Mutating a minibinder against AMP nucleosidase

The target is AMP nucleosidase from Devosia sp., possibly a single domain of it: MAKTPKITLAIFASDKGPGDAERSSIMSQAGAYFAKRGAKLVCLAQKDTMPLPVITSARTAGGEVELIADQNYVLPPALKNIALQRIEGTKERLAKISAMVDCFVGLPGSLQSVTNLYFSVASVELNKPVVLLNHNNAFEIVRGFSVDVFAHTNPKAYKNIQFADNIEDLWNKISRQL

The starting design is a 68-residue minibinder: NDEVEIFLLFYAARIAEKAKNNPDLVDAAFDAKDVDNYSEFLSEDEIKEVKEEYPELKEWIKSFLRRR

Predicted starting complex, target first:
């Protein structure tokens, strides 16, 4: 009988567009790290906001990855046998991800990947933990907004949104809450 | 409202990035109509609430950029 449930993580990031020069390496390290810890990863498969380095590194490390894609997104050939659901509608895809996961993870990415993270989290009314890897202050604006605004207007968001300094710290914060 | 506050955070991040080198550019980077593109996520009443928060959001972004 299964005793310890598998931790399922939503991973939001992107290596497209302007952003931190180290983000692809960070994404690859995180994907392998989480897979080696036995986590299942759920990722959005959408133009410019697909965290491909996470997906590929996790699968190479033997991890389970499932993709939530729009109706017409064409996957890279290397992923053609990956677990996949196609869902029409951006809001519906983000709500599907939030329903599937125990915790949300934000890695350095793009404004679009962060926007997707935030609306996915909002679809579960901020009732699930969010941990953001604040490498090179990638999420410092979020930390500032949480302290200055959420602490007063949305204490649940303030409590549930946390920041990590590195991948090991990120995993420790994820696993401690679950 | 969680959706309104999430949009305000996202928009603050977008504007802060555009004006990161000069907080005096915050007003020029703002486009009050940007929120209208998010009707899939925000009701008409929520869009109105976002726009009512814009003056305070602008001042918060300027303050954030100046103290960094």
């Amino acid at each position: 009988m299964a005793k310890t449930p598998k931790i399922t993580l939503a991973i939001f990031a992107s290596d497209k567009g302007p952003g931190d020069a180290e983000r692809s390496s960070i994404m690859s390290q995180a994907g392998a790290y989480f897979a080696k810890r036995g986590a299942k990863l759920v990722c959005l498969a959408q133009k410019d906001t697909m965290p491909l380095p996470v997906i590929t590194s996790a699968r190479t490390a033997g991890g389970e990855v499932e993709l939530i894609a729009d109706q017409n997104y064409v996957l890279p050939p290397a992923l053609k046998n990956i677990a996949l659901q196609r869902i029409e509608g951006t809001k519906e895809r983000l709500a599907k991800i939030s329903a599937m996961v125990d915790c949300f993870v934000g890695l350095p990415g793009s404004l679009q990947s962060v926007t997707n993270l935030y609306f996915s989290v909002a679809s579960v009314e901020l009732n699930k933990p969010v941990v953001l890897l604040n490498h090179n202050n990638a999420f410092e604006i979020v930390r500032g907004f949480s302290v200055d605004v959420f602490a007063h207007t949305n204490p649940k968001a303030y409590k549930n949104i946390q920041f990590a300094d590195n991948i090991e710290d990120l995993w420790n914060k994820i696993s401690r809450q679950l | 409202n969680d959706e309104v506050e999430i949009f305000l955070l996202f928009y603050a991040a977008r504007i802060a990035e555009k004006a990161k080198n000069n907080p005096d550019l915050v007003d020029a980077a703002f486009d009050a109509k940007d929120v209208d593109n998010y009707s899939e996520f925000l009701s008409e009443d929520e869009i109105k609430e976002v726009k009512e928060e814009y003056p305070e959001l602008k001042e918060w972004i300027k303050s954030f950029l100046r103290r960094r």

The target site is mostly helical. It has a hydrophobic middle, including Leu111, Tyr118, Phe119, Ile141, Phe145 and Phe150, bordered by polar residues such as Thr90, Asp148, Thr153 and Asn154. The binder meets it with helices 1, 3 and 4. Every residue numbered 90 or above here is the target's, and lower numbers are the binder's.

All structures and outcomes here are computed, and none comes from an assay. Each round mutates the running best, which is initially the starting design.

Round 1. D2I replaces Asp2, which hydrogen-bonds to the target's Asn154 from the start of helix 1. Relative to the running best, the mutation is predicted to be highly detrimental to binding. Ile2 rests against Leu126 but has no polar group to offer Asn154, and the lost bond probably outweighs the new hydrophobic contact. Asp2 stays.

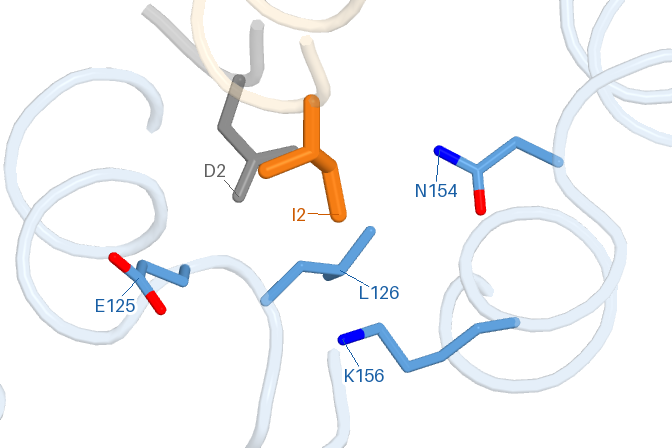
D2I near Glu125, Leu126, Asn154 and Lys156, with the old side chain in gray, the new one in orange and target residues in blue. Here and below, any dashes link polar atoms that lie close in one sampled model; the text counts only contacts that most of the models share.

Round 2. A13Q lengthens Ala13, a helix 1 residue touching the target's Ile141. The mutation strengthens the modelled association. Gln13 keeps that contact and hydrogen-bonds to Tyr118, suggesting that alanine leaves room for a longer side chain with a polar tip. This variant becomes the running best.

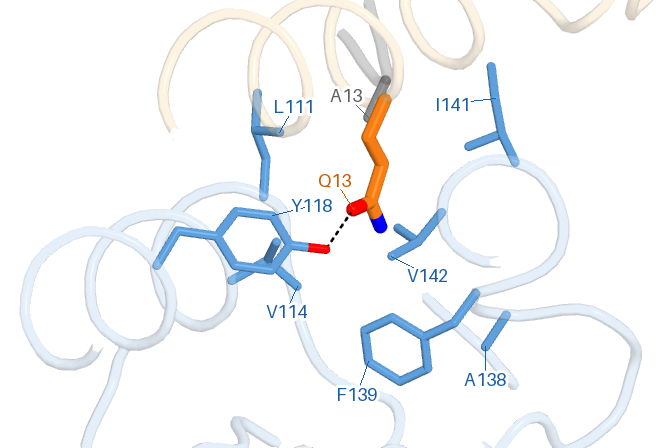
A13Q among target residues including Leu111, Tyr118 and Ile141.

Round 3. R14M removes the charge of Arg14, which lies against the target's Leu111 from helix 1. In silico, affinity declines relative to the running best. Met14 still touches Leu111, so the local contacts do not explain the decline, although the distant Asp2 loses touch with Leu126. Arg14 is retained.

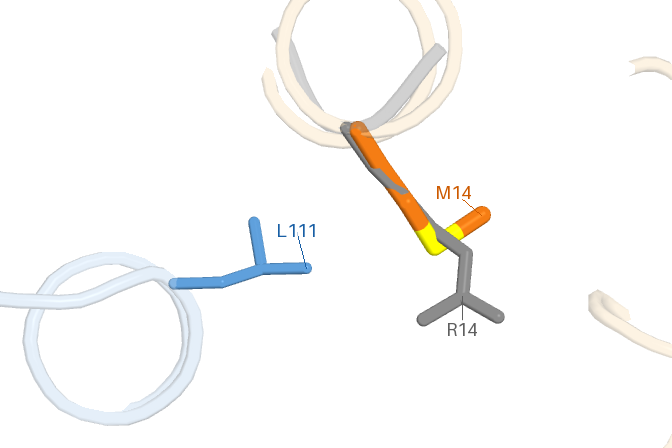
R14M beside the target's Leu111.

Round 4. D2I is now made alongside Gln13. In this background Asp2 touches Glu125 and Leu126, hydrogen-bonds to Asn154 and forms a salt bridge with Lys156. The variant is predicted to be the weaker binder. Ile2 keeps the Glu125 and Leu126 contacts and adds Phe150, but gives up the polar interactions. As in round 1, this edge seems to favor a carboxylate, and Asp2 stays.

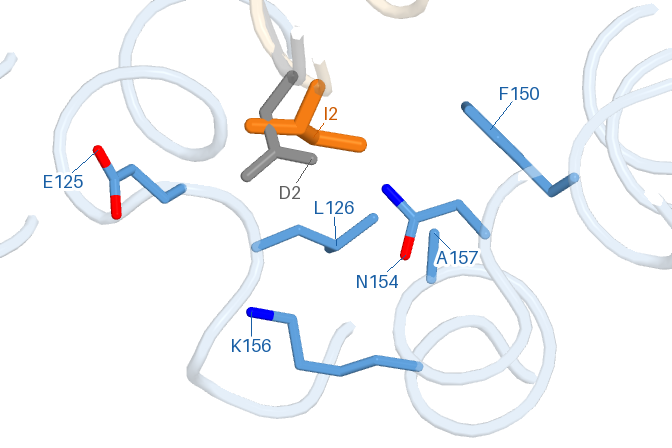
D2I with target residues including Glu125, Leu126, Phe150, Asn154 and Lys156.

Round 5. I6L moves the side-chain branch of Ile6, which sits in helix 1 against the target's Tyr118, Ala122 and Leu126. The mutation is likely to be very harmful to predicted binding. Leu6 keeps Tyr118 and Ala122 but trades Leu126 for Val121, while the binder's Tyr38 loses Phe119. Leucine may fit poorly among its present neighbors, though these small shifts hardly explain so large a drop. The mutation is set aside.

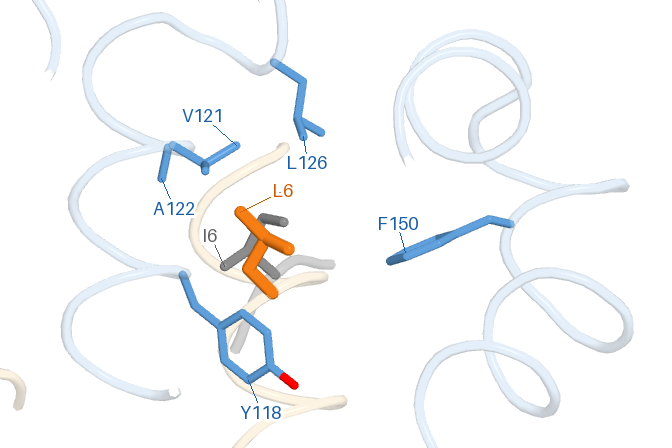
I6L facing the target's Tyr118, Val121, Ala122, Leu126 and Phe150.

Round 6. L57R puts a charge in helix 4, where Leu57 only grazes the target's Phe145. The computed association weakens sharply. Arg57 makes fuller contact with Phe145, but Gln13 loses its hydrogen bond to Tyr118. An unpaired charge in hydrophobic surroundings may be costly and may disturb nearby packing. Leu57 remains.

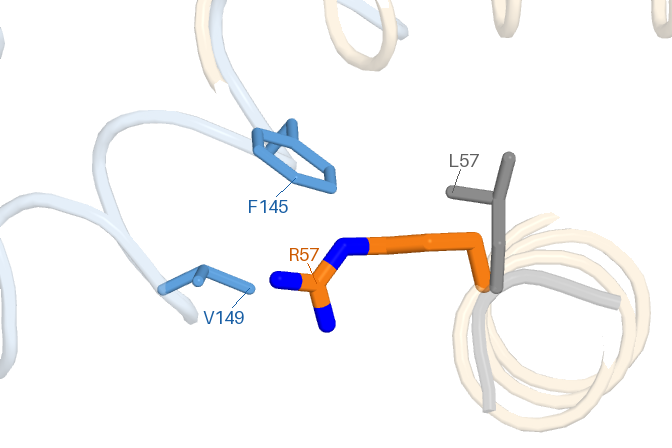
L57R near the target's Phe145 and Val149.

Round 7. E5K reverses the charge of Glu5, which lies on the target's Phe150 and hydrogen-bonds from helix 1 to Thr153 and Asn154. In silico, affinity falls far below that of the running best. Lys5 still covers Phe150, but the hydrogen bonds vanish and Asp2 loses Glu125 and Leu126. Lysine cannot accept hydrogen bonds as glutamate does, which is the likely cause. Glu5 is kept.

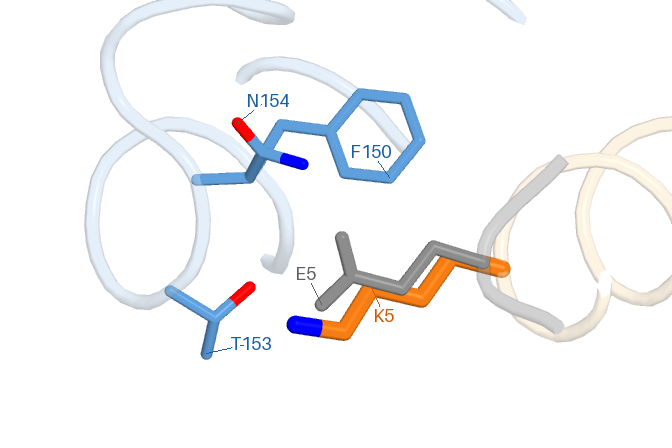
E5K beside the target's Phe150, Thr153 and Asn154.

Round 8. F64L shrinks Phe64, whose ring in helix 4 covers the target's Glu140, Ile141 and Gly144. The variant is predicted to be much the weaker binder. Leu64 reaches Ile141 and Gly144 but not Glu140, and Asp2 again loses Glu125 and Leu126. Glycine leaves a flat spot on a helix, which a broad ring probably covers better. Phe64 stays.

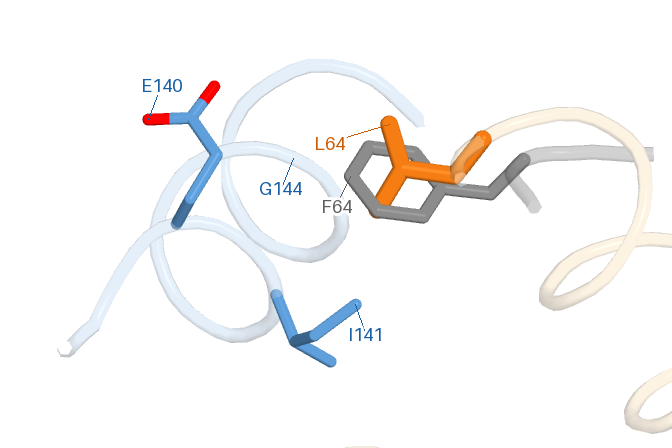
F64L against the target's Glu140, Ile141 and Gly144.

Round 9. R14D swaps Arg14, still on the target's Leu111, for a short acid. The mutation is predicted to be strongly detrimental. Asp14 also touches Leu111, but the binder's Asp2 and Tyr38 lose packing contacts. Together with round 3, this suggests that arginine's reach or positive charge helps, although no charged partner is evident on the target. Arg14 remains.

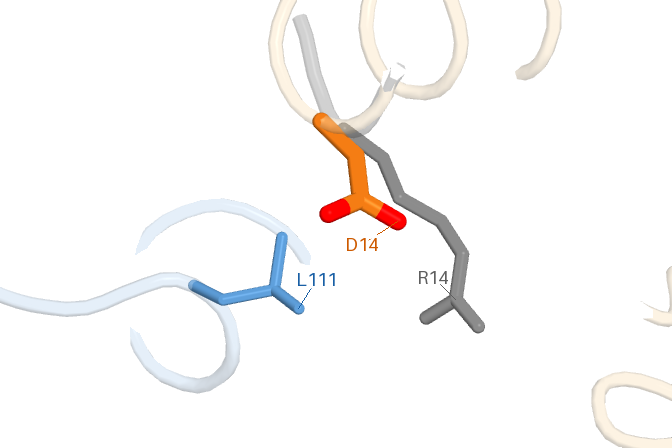
R14D next to the target's Leu111.

Round 10. F10L trims Phe10, which meets the target's Leu111, Thr115 and Tyr118 from the middle of helix 1. The modelled association strengthens. Leu10 keeps Thr115 and Tyr118 and releases Leu111. Gln13 now packs against Tyr118, while Ile6 leaves Ala122. The smaller side chain may let the helix settle more comfortably around the tyrosine. This variant, carrying Gln13 and Leu10, becomes the running best.

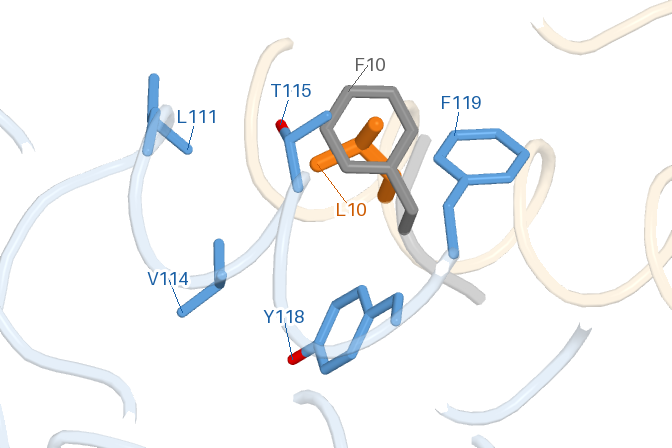
F10L among the target's Leu111, Val114, Thr115, Tyr118 and Phe119.

Round 11. I6L is made with Leu10 present, where Ile6 touches the target's Tyr118 and Phe119. In silico, affinity improves over the running best. Leu6 keeps Tyr118 and regains Ala122 in place of Phe119. The only sequence difference from round 5 is at position 10, about one helical turn away, so the two positions appear coupled: leucine may fit here only once the nearby ring is gone. Leu6 joins the running best.

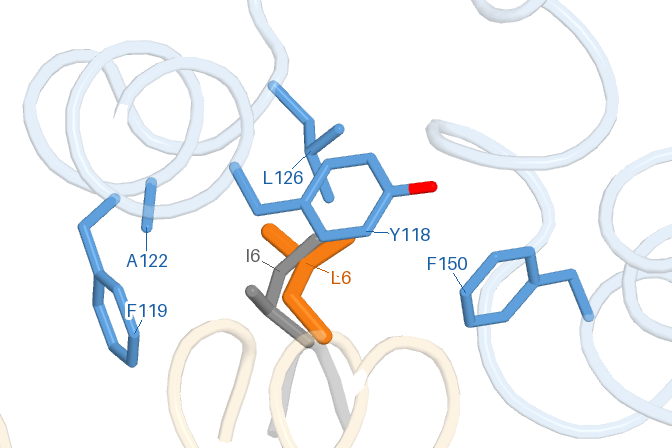
I6L with the target's Tyr118, Phe119, Ala122, Leu126 and Phe150.

Round 12. Y38M replaces Tyr38 in helix 3, which only brushes the target's Thr115 and Phe119. The variant is predicted to be neither clearly stronger nor weaker. Met38 makes no lasting contact with the target, so the tyrosine probably contributes little in this background. With no clear gain, Tyr38 stays.

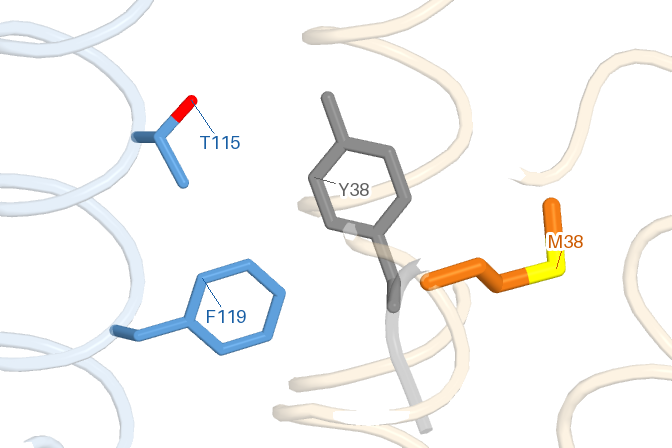
Y38M near the target's Thr115 and Phe119.

Round 13. L6K introduces a charge at Leu6, which rests on the target's Tyr118 and Ala122. The mutation is expected to be severely detrimental to binding. Lys6 holds only Ala122, Gln13 stops packing against Tyr118, and Asp2 loses Leu126 and its salt bridge to Lys156. A charge in this hydrophobic patch probably unsettles much of helix 1. Leu6 is retained.

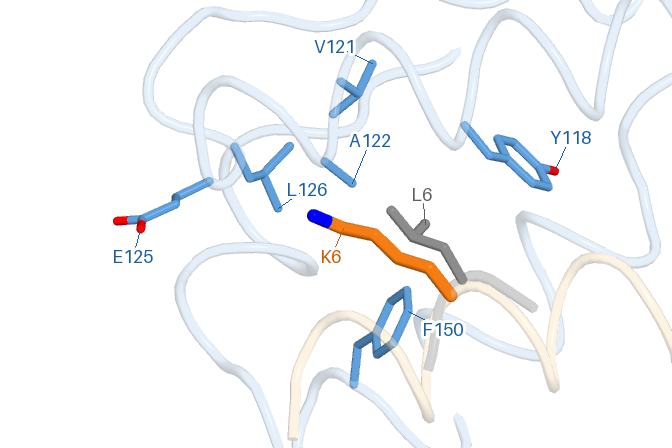
L6K among target residues including Tyr118, Ala122 and Leu126.

Round 14. E40F places a ring in helix 3, where Glu40 touches and hydrogen-bonds to the target's Thr90. The predicted association weakens. Phe40 only skims Thr90 and Lys91, so it seems to surrender a hydrogen bond without finding useful packing on this polar rim. Glu40 stays.

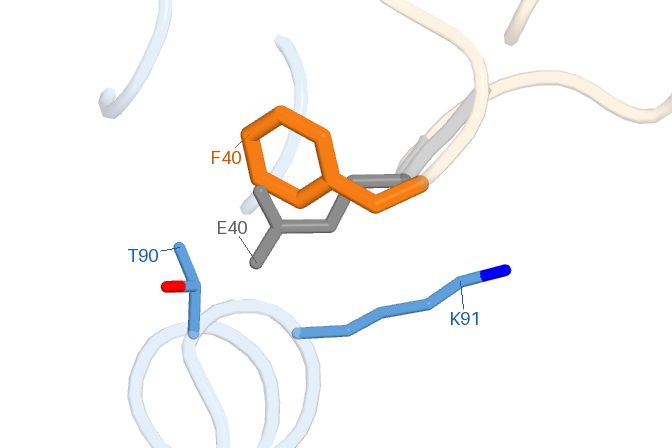
E40F beside the target's Thr90 and Lys91.

Round 15. E5V substitutes a small hydrophobic residue for Glu5, which still contacts the target's Phe150 and bonds to Thr153 and Asn154. In silico, affinity declines steeply. Val5 keeps only Phe150, and Asp2 loses its own bond to Asn154. Since lysine and valine both preserve the Phe150 contact, the missing hydrogen bonds are the likeliest shared cause. Glu5 remains.

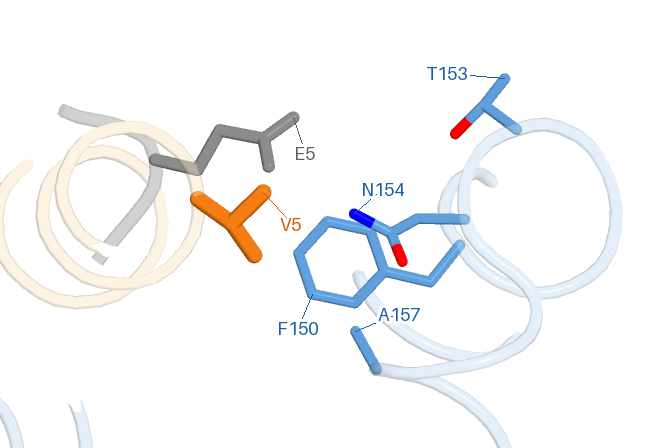
E5V near the target's Phe150, Thr153, Asn154 and Ala157.

Round 16. I6L's neighbor in helix 1, Glu3, lies against the target's Phe119 and Ala122, and E3I makes it hydrophobic. The variant is predicted to bind about as well as the running best. Ile3 touches the same residues, suggesting that this spot needs packing more than charge. Elsewhere, Glu40 shifts from Thr90 to the Lys91 backbone. The mutation is not carried forward.

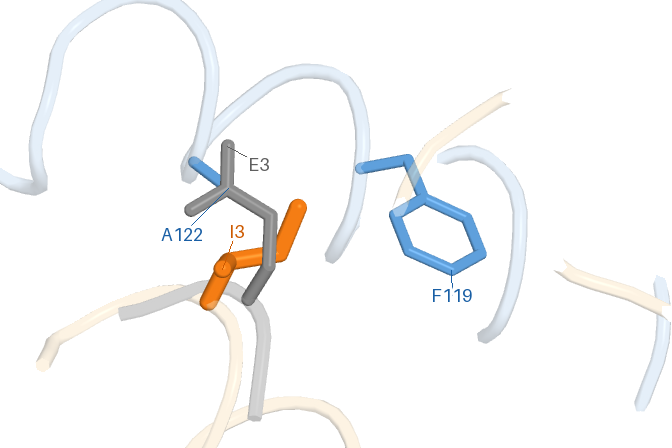
E3I against the target's Phe119 and Ala122.

The best design overall comes from round 11 and combines I6L, F10L and A13Q. Its modelled interface is confident, and it is predicted to bind far better than the starting design.

The final sequence is: NDEVELFLLLYAQRIAEKAKNNPDLVDAAFDAKDVDNYSEFLSEDEIKEVKEEYPELKEWIKSFLRRR

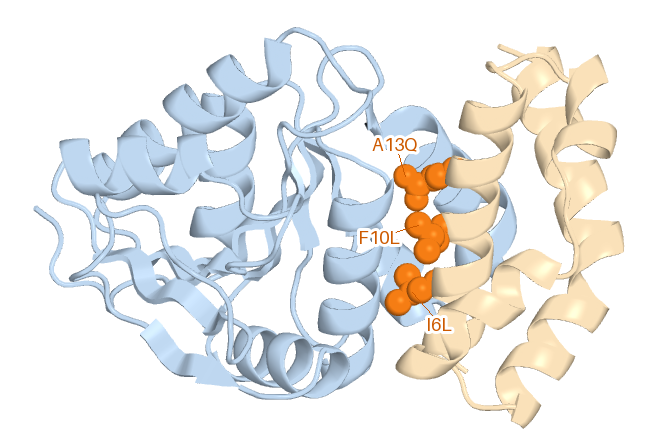
The final complex, with the target in pale blue, the binder in pale orange and side chains that differ from the start as orange spheres.

For this target, the predictions favor a binder whose helix 1 fits closely around Tyr118. That means leucine at position 10, leucine at 6 provided 10 is also leucine, and glutamine at 13 to hydrogen-bond to the tyrosine. At the start of the helix they favor acids: Asp2 for the target's Asn154 and Lys156, and Glu5 for Thr153 and Asn154. They also favor Arg14 by Leu111, a polar Glu40 by Thr90 and an aromatic Phe64 over Ile141 and Gly144.

The binder's Leu9, Phe41 and Trp60 supply further hydrophobic packing, and Arg67 pairs with the target's Asp148, but these positions are untested. Positions 3 and 38 tolerate the substitutions tried. The predictions argue against positive charges at 5, 6 and 57, replacing Arg14 with methionine or aspartate, shrinking Phe64, and exchanging the rim's hydrogen-bonding acids for hydrophobic side chains.